# Editing a nanobody against a putative pterin-4-alpha-carbinolamine dehydratase

The target is a putative pterin-4-alpha-carbinolamine dehydratase from Spirochaetaceae.

Target sequence: MDKLHMQQCKPCRGDEPALTQDEIELFLEQVPAWKLYQAQEGPRITRGFSFDDFSQALSFTDRVGQLAEQQGHHPRITTEWGKVEVSWWTHKISGLHTNDFIMASRTDKLYDEFSGAAS

Starting nanobody, numbered sequentially along the chain: QVQLVESGGGLVQAGGSLRLSCAASGRTDGIRRMGWFRQAPGKERDIVAAIFLEIDFTYYADSVKGRFTISRDNAKNTVYLQMNSLKPEDTAVYYCNARYASVTTREYAESWGQGTQVTVSS

Folding the sequences together gives this model.
């Protein structure tokens, strides 16, 4: 099975190497709406999500936060009127880990369920 | 230091099936990914399928999706590639690959098998 959203995050060791570029490309194929972004401290993956108003954006933000707490892996979330931007990376390795792609996939699933219920 | 031994290649008619095996030995505790690559004559070595051992995730190249299945036997540190509905275009040398973290360098190391020939006739 190659559905990332069904996987659980696992603790990342501080001495673990970050994903290589070829691995990042493989995982991005599973989450095609996410974009690779090179931040000052290393690569991140990011996606913007659209909503009708601020209330819906804030509700989605809270749902992403709950998911992060459940999985023990946390993103940057920027919430604006009608928009939420979510970025995943792994602080310990200043880069990308399989957990980041698991969470990206879970965030996508959450948005699909949120949009279906909200529409 | 991981050693990889492939087996199961051969000659098969189009539409047929083969199962490749790759047994890993040595210091296998740190293997994070095992996979199959192939190289046709005059072409670069391309990924076919991979399995990430710490999460239950498998990857397939588009050209083999629905026809090939990668699986593993954790007890024997062995991965398999079940190849169904083979096409002449699948003809290549198939290589097993293992990627593991080096605790001394904090970088990945890789091991490659010697390859096994798969030939698919029309």
């Amino acid at each position: 099975m190659d559905k990332l959203h069904m996987q659980q995050c696992k603790p990342c060791r501080g001495d673990e190497p970050a994903l290589t570029q070829d691995e990042i490309e493989l995982f991005l194929e599973q989450v095609p709406a996410w974009k690779l972004y090179q931040a000052q401290e290393g690569p991140r993956i990011t996606r913007g999500f659209s909503f009708d108003d601020f209330s819906q954006a804030l509700s989605f933000t809270d749902r992403v936060g709950q998911l992060a707490e459940q999985q023990g892996h946390h993103p940057r979330i920027t919430t604006e009127w009608g928009k939420v931007e979510v970025s995943w990376w792994t602080h310990k390795i200043s880069g990308l880990h399989t957990n980041d792609f698991i969470m990206a996939s879970r965030t996508d699933k959450l948005y699909d369920e949120f949009s279906g219920a909200a529409s | 230091q991981v050693q990889l031994v492939e087996s199961g290649g051969g000659l098969v008619q189009a539409g047929g099936s083969l199962r490749l095996s790759c047994a890993a030995s040595g210091r296998t505790d740190g293997i994070r990914r095992m996979g199959w690559f192939r190289q046709a004559p005059g072409k670069e070595r391309d990924i076919v399928a991979a399995i990430f051992l710490e999460i239950d995730f498998t990857y397939y190249a588009d050209s083999v999706k629905g026809r090939f299945t990668i699986s593993r036997d954790n007890a024997k540190n062995t991965v398999y590639l079940q190849m169904n509905s083979l096409k002449p275009e699948d003809t290549a040398v198939y290589y097993c690959n293992a990627r593991y973290a080096s605790v001394t360098t904090r970088e990945y190391a890789e091991s490659w098998g010697q390859g096994t020939q798969v030939t698919v006739s029309s």

All structures and binding effects here are computed, not measured, and may be mistaken.

## 1. R33F and F52W

Our calculations indicate that R33F with F52W strongly favors complex formation. In CDR1, position 33 gives up salt bridges to target D22 and E23. In CDR2, F52 lay against target F27, whereas W52 also reaches L26 and E23 and hydrogen-bonds to E23. Binder R32 gains hydrogen bonds to the target backbone. Tryptophan's broad ring and NH plausibly suit this partly greasy, partly acidic helix, though neither edit is tested alone. Both are carried forward.

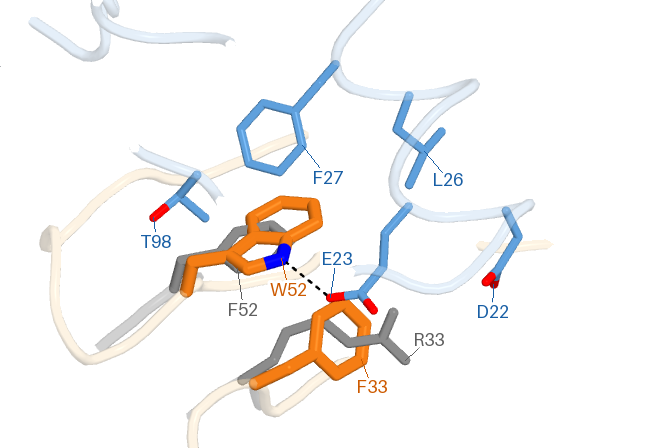
F52W and R33F near target E23, L26 and F27, with old side chains gray, new ones orange and target residues blue. These views use one predicted model apiece and draw its polar contacts as dashes; the description keeps to bonds found in a majority of the models.

## 2. F57L, Y59Q and Y100W

For F57L, Y59Q and Y100W, predicted binding is much lower. L57 keeps target L4 and F27 but loses the ring's contacts with D2 and Q30. Q59 still meets target L26, while W100 finds no lasting partner. Binder W52 also loses its hydrogen bond, so thinner CDR2 contact may be responsible.

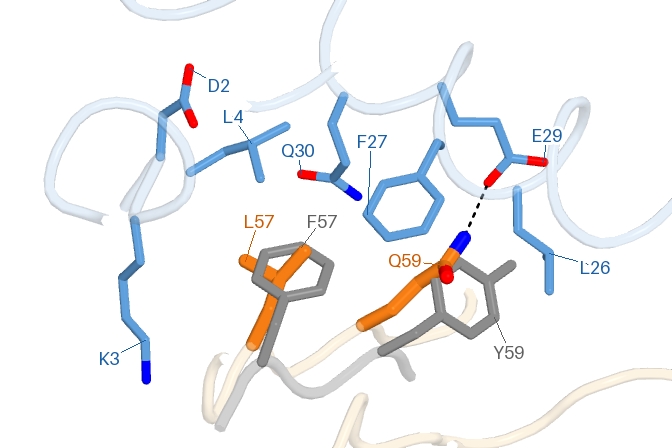
F57L and Y59Q near target L4, L26, F27 and Q30.

## 3. R32L, E54W and R99S

The R32L, E54W, R99S variant is predicted to be a severely impaired binder. It cannot be placed reliably on the target. Both arginines formed salt bridges with target E23, and R99 also held D22 and T20. Removing their charges probably outweighs any relief from taking binder E54 away from the like-charged target E16.

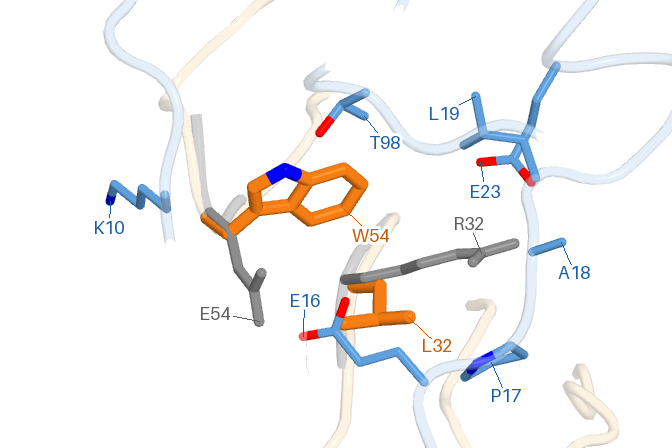
E54W and R32L laid onto the earlier design's pose, near target K10, E16, P17 and E23.

## 4. R32Y, Y59D and R106Y

Introduced into the best design so far, R32Y, Y59D and R106Y produce a large predicted loss in binding. No trustworthy arrangement emerges. The arginines had paired with target E23 and D15, and Y59 had covered target L26. Removing two positive charges and adding a negative one likely suits this acidic surface poorly.

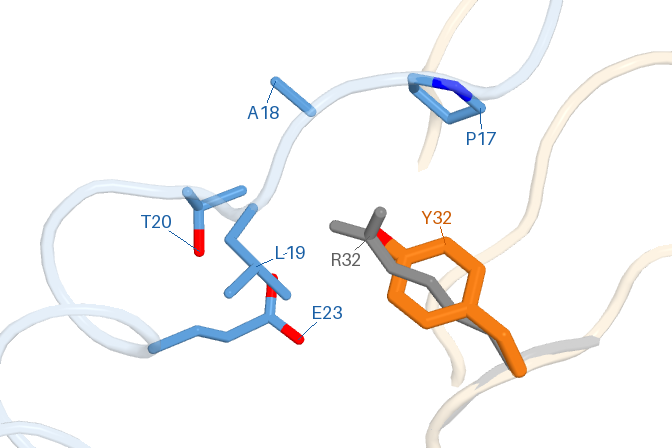
R32Y laid onto the earlier design's pose, near target P17, A18 and E23.

## 5. D56F and R99F

Calculations indicate that D56F with R99F strongly disfavors the complex, leaving its geometry uncertain. Binder D56 only grazed target D2 and Q7. R99 is the likelier source of the loss, since phenylalanine can reproduce neither its hydrogen bond to target T20 nor its salt bridges to D22 and E23.

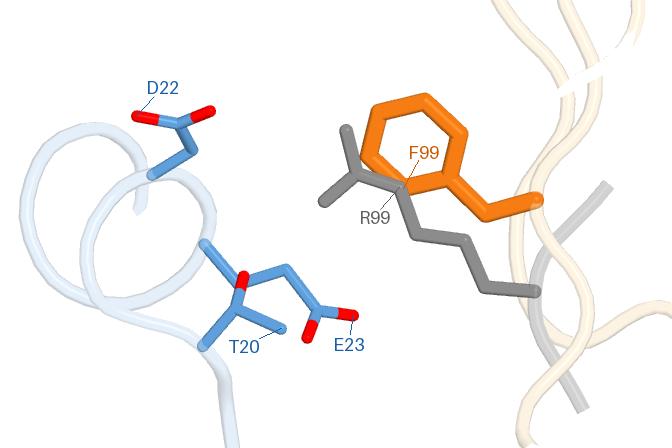
R99F near target T20, D22 and E23.

## 6. F57Y, E107S and Y108H

For F57Y, E107S and Y108H, predicted binding is higher. Y57 keeps target D2, L4 and F27 but leaves Q30. In CDR3, H108 retains target T20 and releases P17, which S107 brushes. Binder F33 and E54 settle against target E23 and K10, while R32 loses its backbone hydrogen bonds. Shedding a negative charge near an acidic target may help, but the credit cannot be divided. All three edits are carried forward.

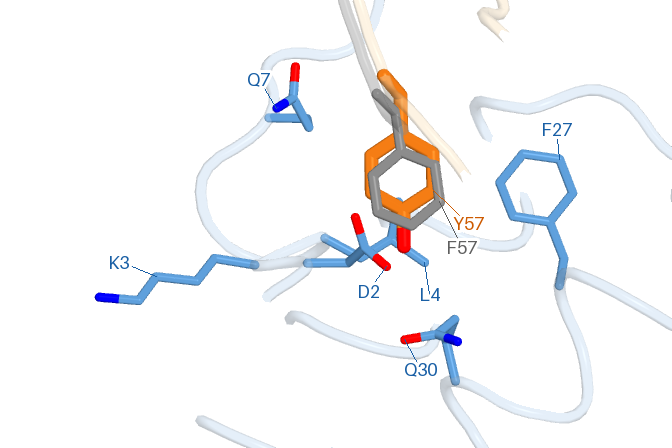
F57Y near target D2, L4, F27 and Q30.

## 7. Y59H and Y100F

The predicted verdict on Y59H with Y100F is an impaired binder. H59 still touches target L26, and position 100 still skims P17. CDR3 gains hydrogen bonds to target D15, but binder F33, W52 and E54 lose contact with target E23, T98 and K10, respectively. The trade appears unfavorable.

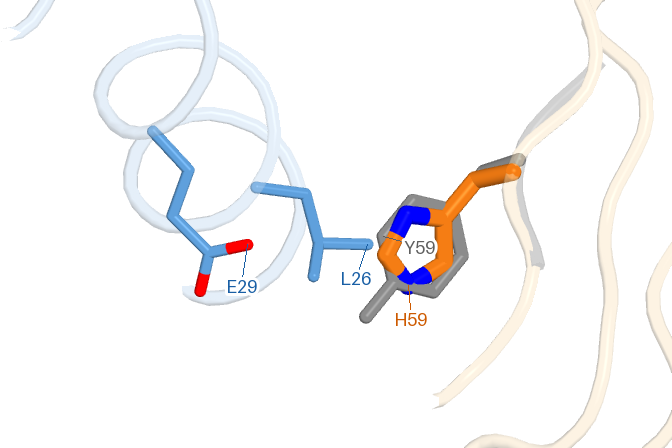
Y59H near target L26 and E29.

## 8. R32Y and F33W

Added to the best design so far, R32Y and F33W produce a large drop in modelled binding. Y32 replaces a salt bridge to target E23 with a neutral hydrogen bond, and the bulkier W33 shifts from E23 to L26. Binder W52 loses its own bond to E23, suggesting that the new rings disturb the arrangement around this glutamate.

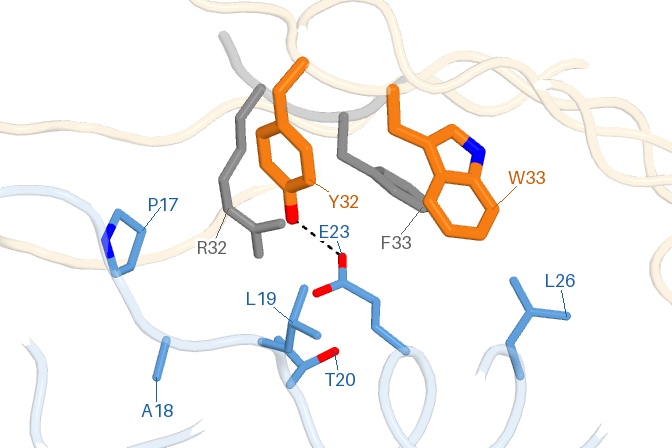
R32Y and F33W near target P17, E23 and L26.

## 9. Y57I, Y100P and H108A

Our calculations indicate that Y57I, Y100P and H108A together are about neutral. I57 keeps target L4 and exchanges D2 and F27 for M1 and Q7. A108 lets go of target T20, while P100 remains marginal. New bonds to target R13 and D15, including a salt bridge from binder E54 to R13, may compensate. The edits are not kept.

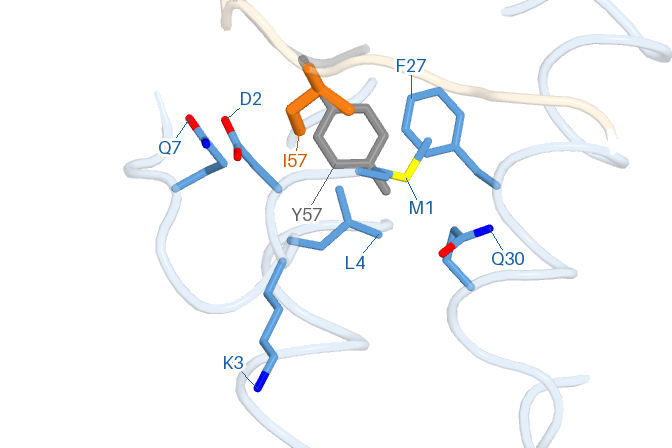
Y57I near target M1, L4, Q7 and F27.

## 10. E54D and R99L

For E54D with R99L, expected binding is far lower. The shorter D54 swaps its resting contact with target K10 for a backbone hydrogen bond and no longer sits close to E16. L99 still lies against target E23 but forfeits the arginine's salt bridges and its bond to T20. Nonpolar contact seems a poor substitute here.

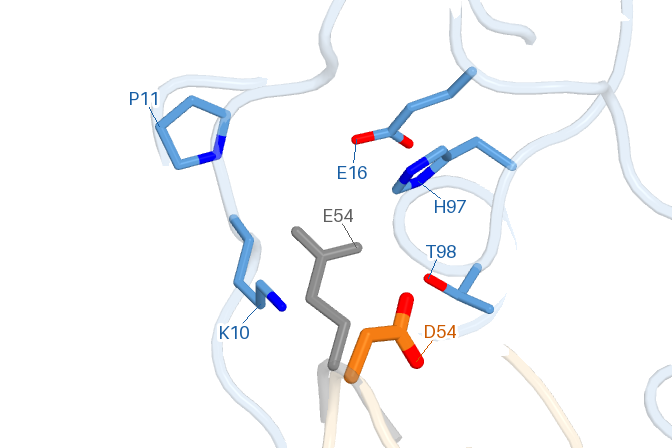
E54D near target K10 and E16.

## 11. S107D and H108T

The S107D, H108T variant is computed to be a weaker binder. D107 grazes target P17 as serine did, while T108 keeps T20 and adds a hydrogen bond to the backbone of A18. These contacts do not explain the decline, though restoring a negative charge at binder position 107 might.

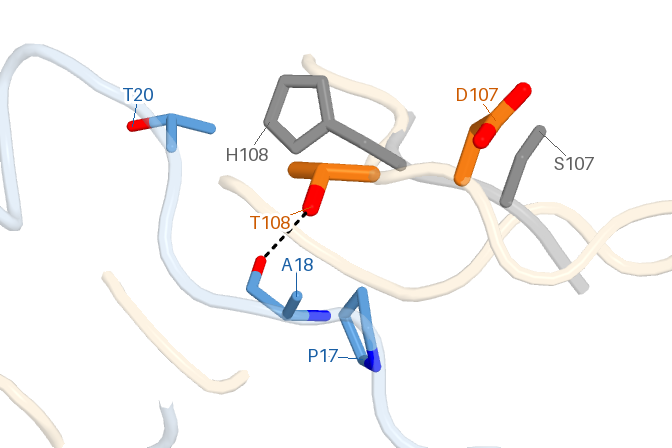
H108T and S107D near target P17, A18 and T20.

## 12. Y57W and Y59R

Placed in the best design so far, Y57W and Y59R cause a steep predicted loss in binding. The model finds no dependable placement. The tyrosines had covered target L4, F27 and L26, a hydrophobic patch where a larger ring may fit badly and a charge may be unwelcome.

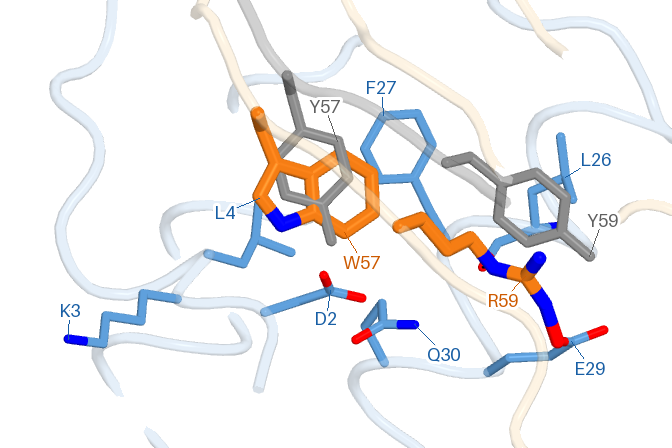
Y57W and Y59R near target L4, L26 and F27.

## 13. F33Y and R106Q

Calculations indicate that F33Y with R106Q strongly disfavors binding. Y33 only skims target E23, where phenylalanine sat firmly, and Q106 loses the arginine's contact with target D15. Other CDR3 residues bond to D15 instead, but binder A101 and H108 leave target P17 and T20, suggesting a shifted loop.

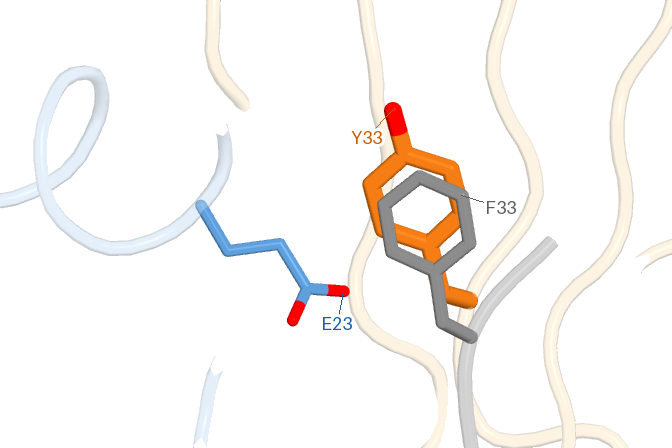
F33Y beside target E23.

## 14. Y57R, Y59P and S107N

For Y57R, Y59P and S107N, predicted binding is much lower, and the nanobody's position is unresolved. Binder S107 had little contact to lose. The likelier cost is removing both rings from target L4, L26 and F27, and proline may also distort the binder's strand.

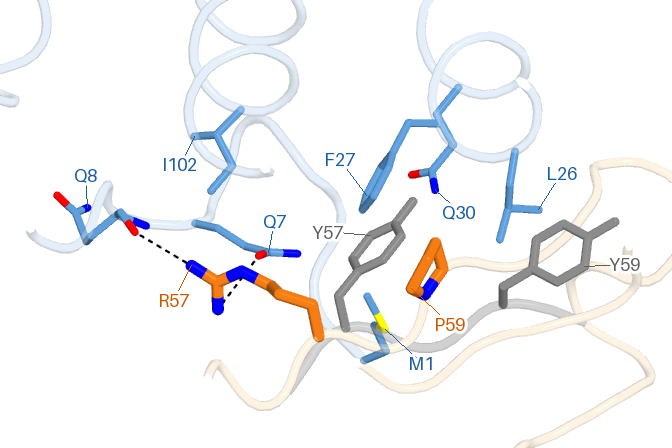
Y57R and Y59P near target Q7, L26, F27 and Q30.

## 15. I55L, R99Q and S107D

The modelled verdict on I55L, R99Q and S107D is a greatly impaired binder. L55 preserves isoleucine's contacts with target T98 and I102, and D107 has no stable partner. Q99 only brushes target T20 and E23, with the salt bridges gone. Polarity without positive charge appears insufficient at position 99.

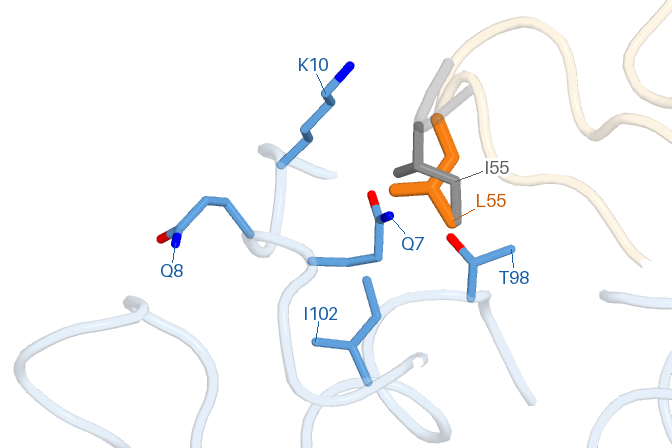
I55L near target T98 and I102.

## 16. R32Y, Y57F and H108Y

Introduced together, R32Y, Y57F and H108Y produce a large loss in predicted binding. The two reversions regain target Q30 and P17, although F57 loses D2. Y32 again exchanges the salt bridge to target E23 for a hydrogen bond, and binder F33 slips off E23. Every variant with R32Y fares badly, though none isolates it.

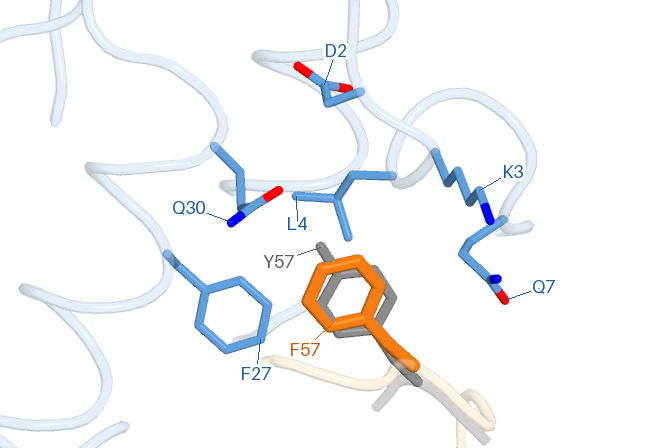
Y57F near target D2, L4, F27 and Q30.

## 17. T58Y and Y59I

Our calculations indicate that T58Y with Y59I strongly disfavors the complex. Y58 adds only a glancing touch on target D2, while I59 loses L26. Binder W52 also loses L26 and its hydrogen bond to E23. The Y59 ring may therefore help position W52 as well as cover the helix.

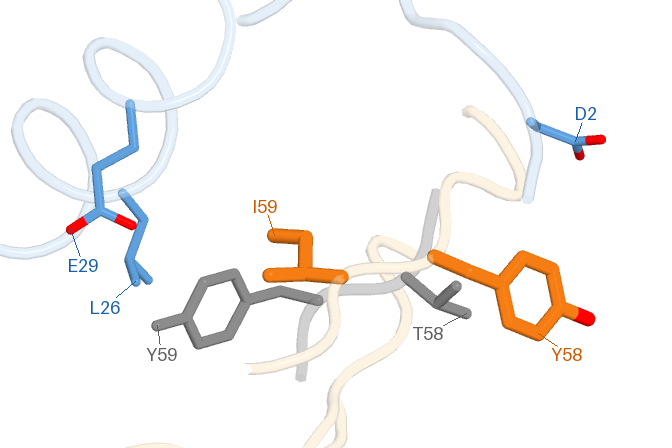
Y59I and T58Y near target D2, L26 and E29.

## 18. A101T and R106P

For A101T with R106P, predicted binding is lower. T101 trades alanine's contact with target P17 for a backbone hydrogen bond to R13. P106 leaves target D15, and binder H108 comes away from T20. Proline may reshape CDR3 in a way the new bonding does not repay.

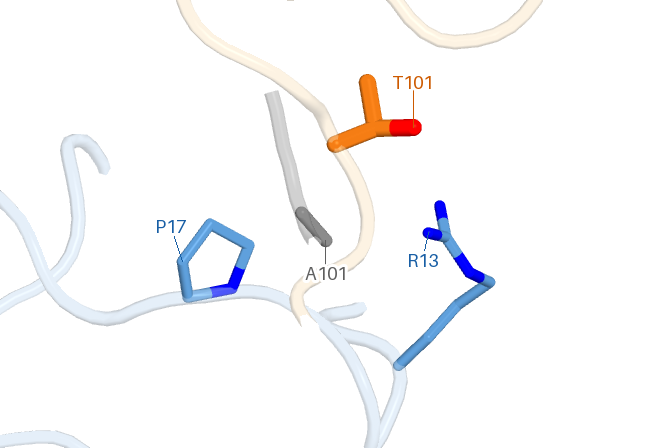
A101T near target R13 and P17, with the old binder laid onto the new pose.

## The best design and what the target wants

Variant 6 is the best overall, carrying R33F, F52W, F57Y, E107S and Y108H. It is predicted to bind far better than the starting nanobody, and its interface is modelled with confidence.

Final sequence: QVQLVESGGGLVQAGGSLRLSCAASGRTDGIRFMGWFRQAPGKERDIVAAIWLEIDYTYYADSVKGRFTISRDNAKNTVYLQMNSLKPEDTAVYYCNARYASVTTRSHAESWGQGTQVTVSS

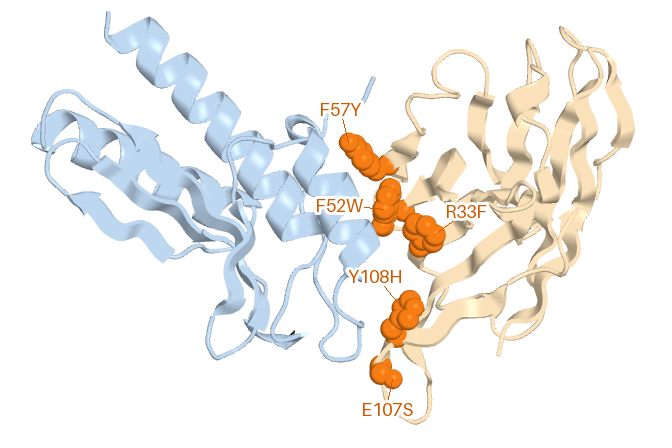
The whole final complex, with the target pale blue, the binder pale orange and side chains that differ from the start as orange spheres.

The predictions favor positive charge facing the target's acidic residues. Binder R99 pairs with target D22 and E23 and bonds to T20, R32 pairs with E23, and R106 rests on D15. Every variant replacing one of these arginines fares worse, though always alongside other edits.

Beside these charges, the models favor rings and hydrophobic side chains. Binder W52 spans target E23, L26 and F27, F33 lies against E23, Y59 covers L26, and I55 meets T98 and I102. Y57 suits target L4 and F27, although isoleucine is tolerated there in one combination. In CDR3, the favored design has small A101 against target P17, H108 against T20 and an uncharged residue at 107.

The predictions argue against removing those arginines, replacing Y59, enlarging F33 or returning an acid to position 107. Extra hydrogen bonds to the target's loops do not by themselves signal a better design, since they often accompany lost contacts elsewhere.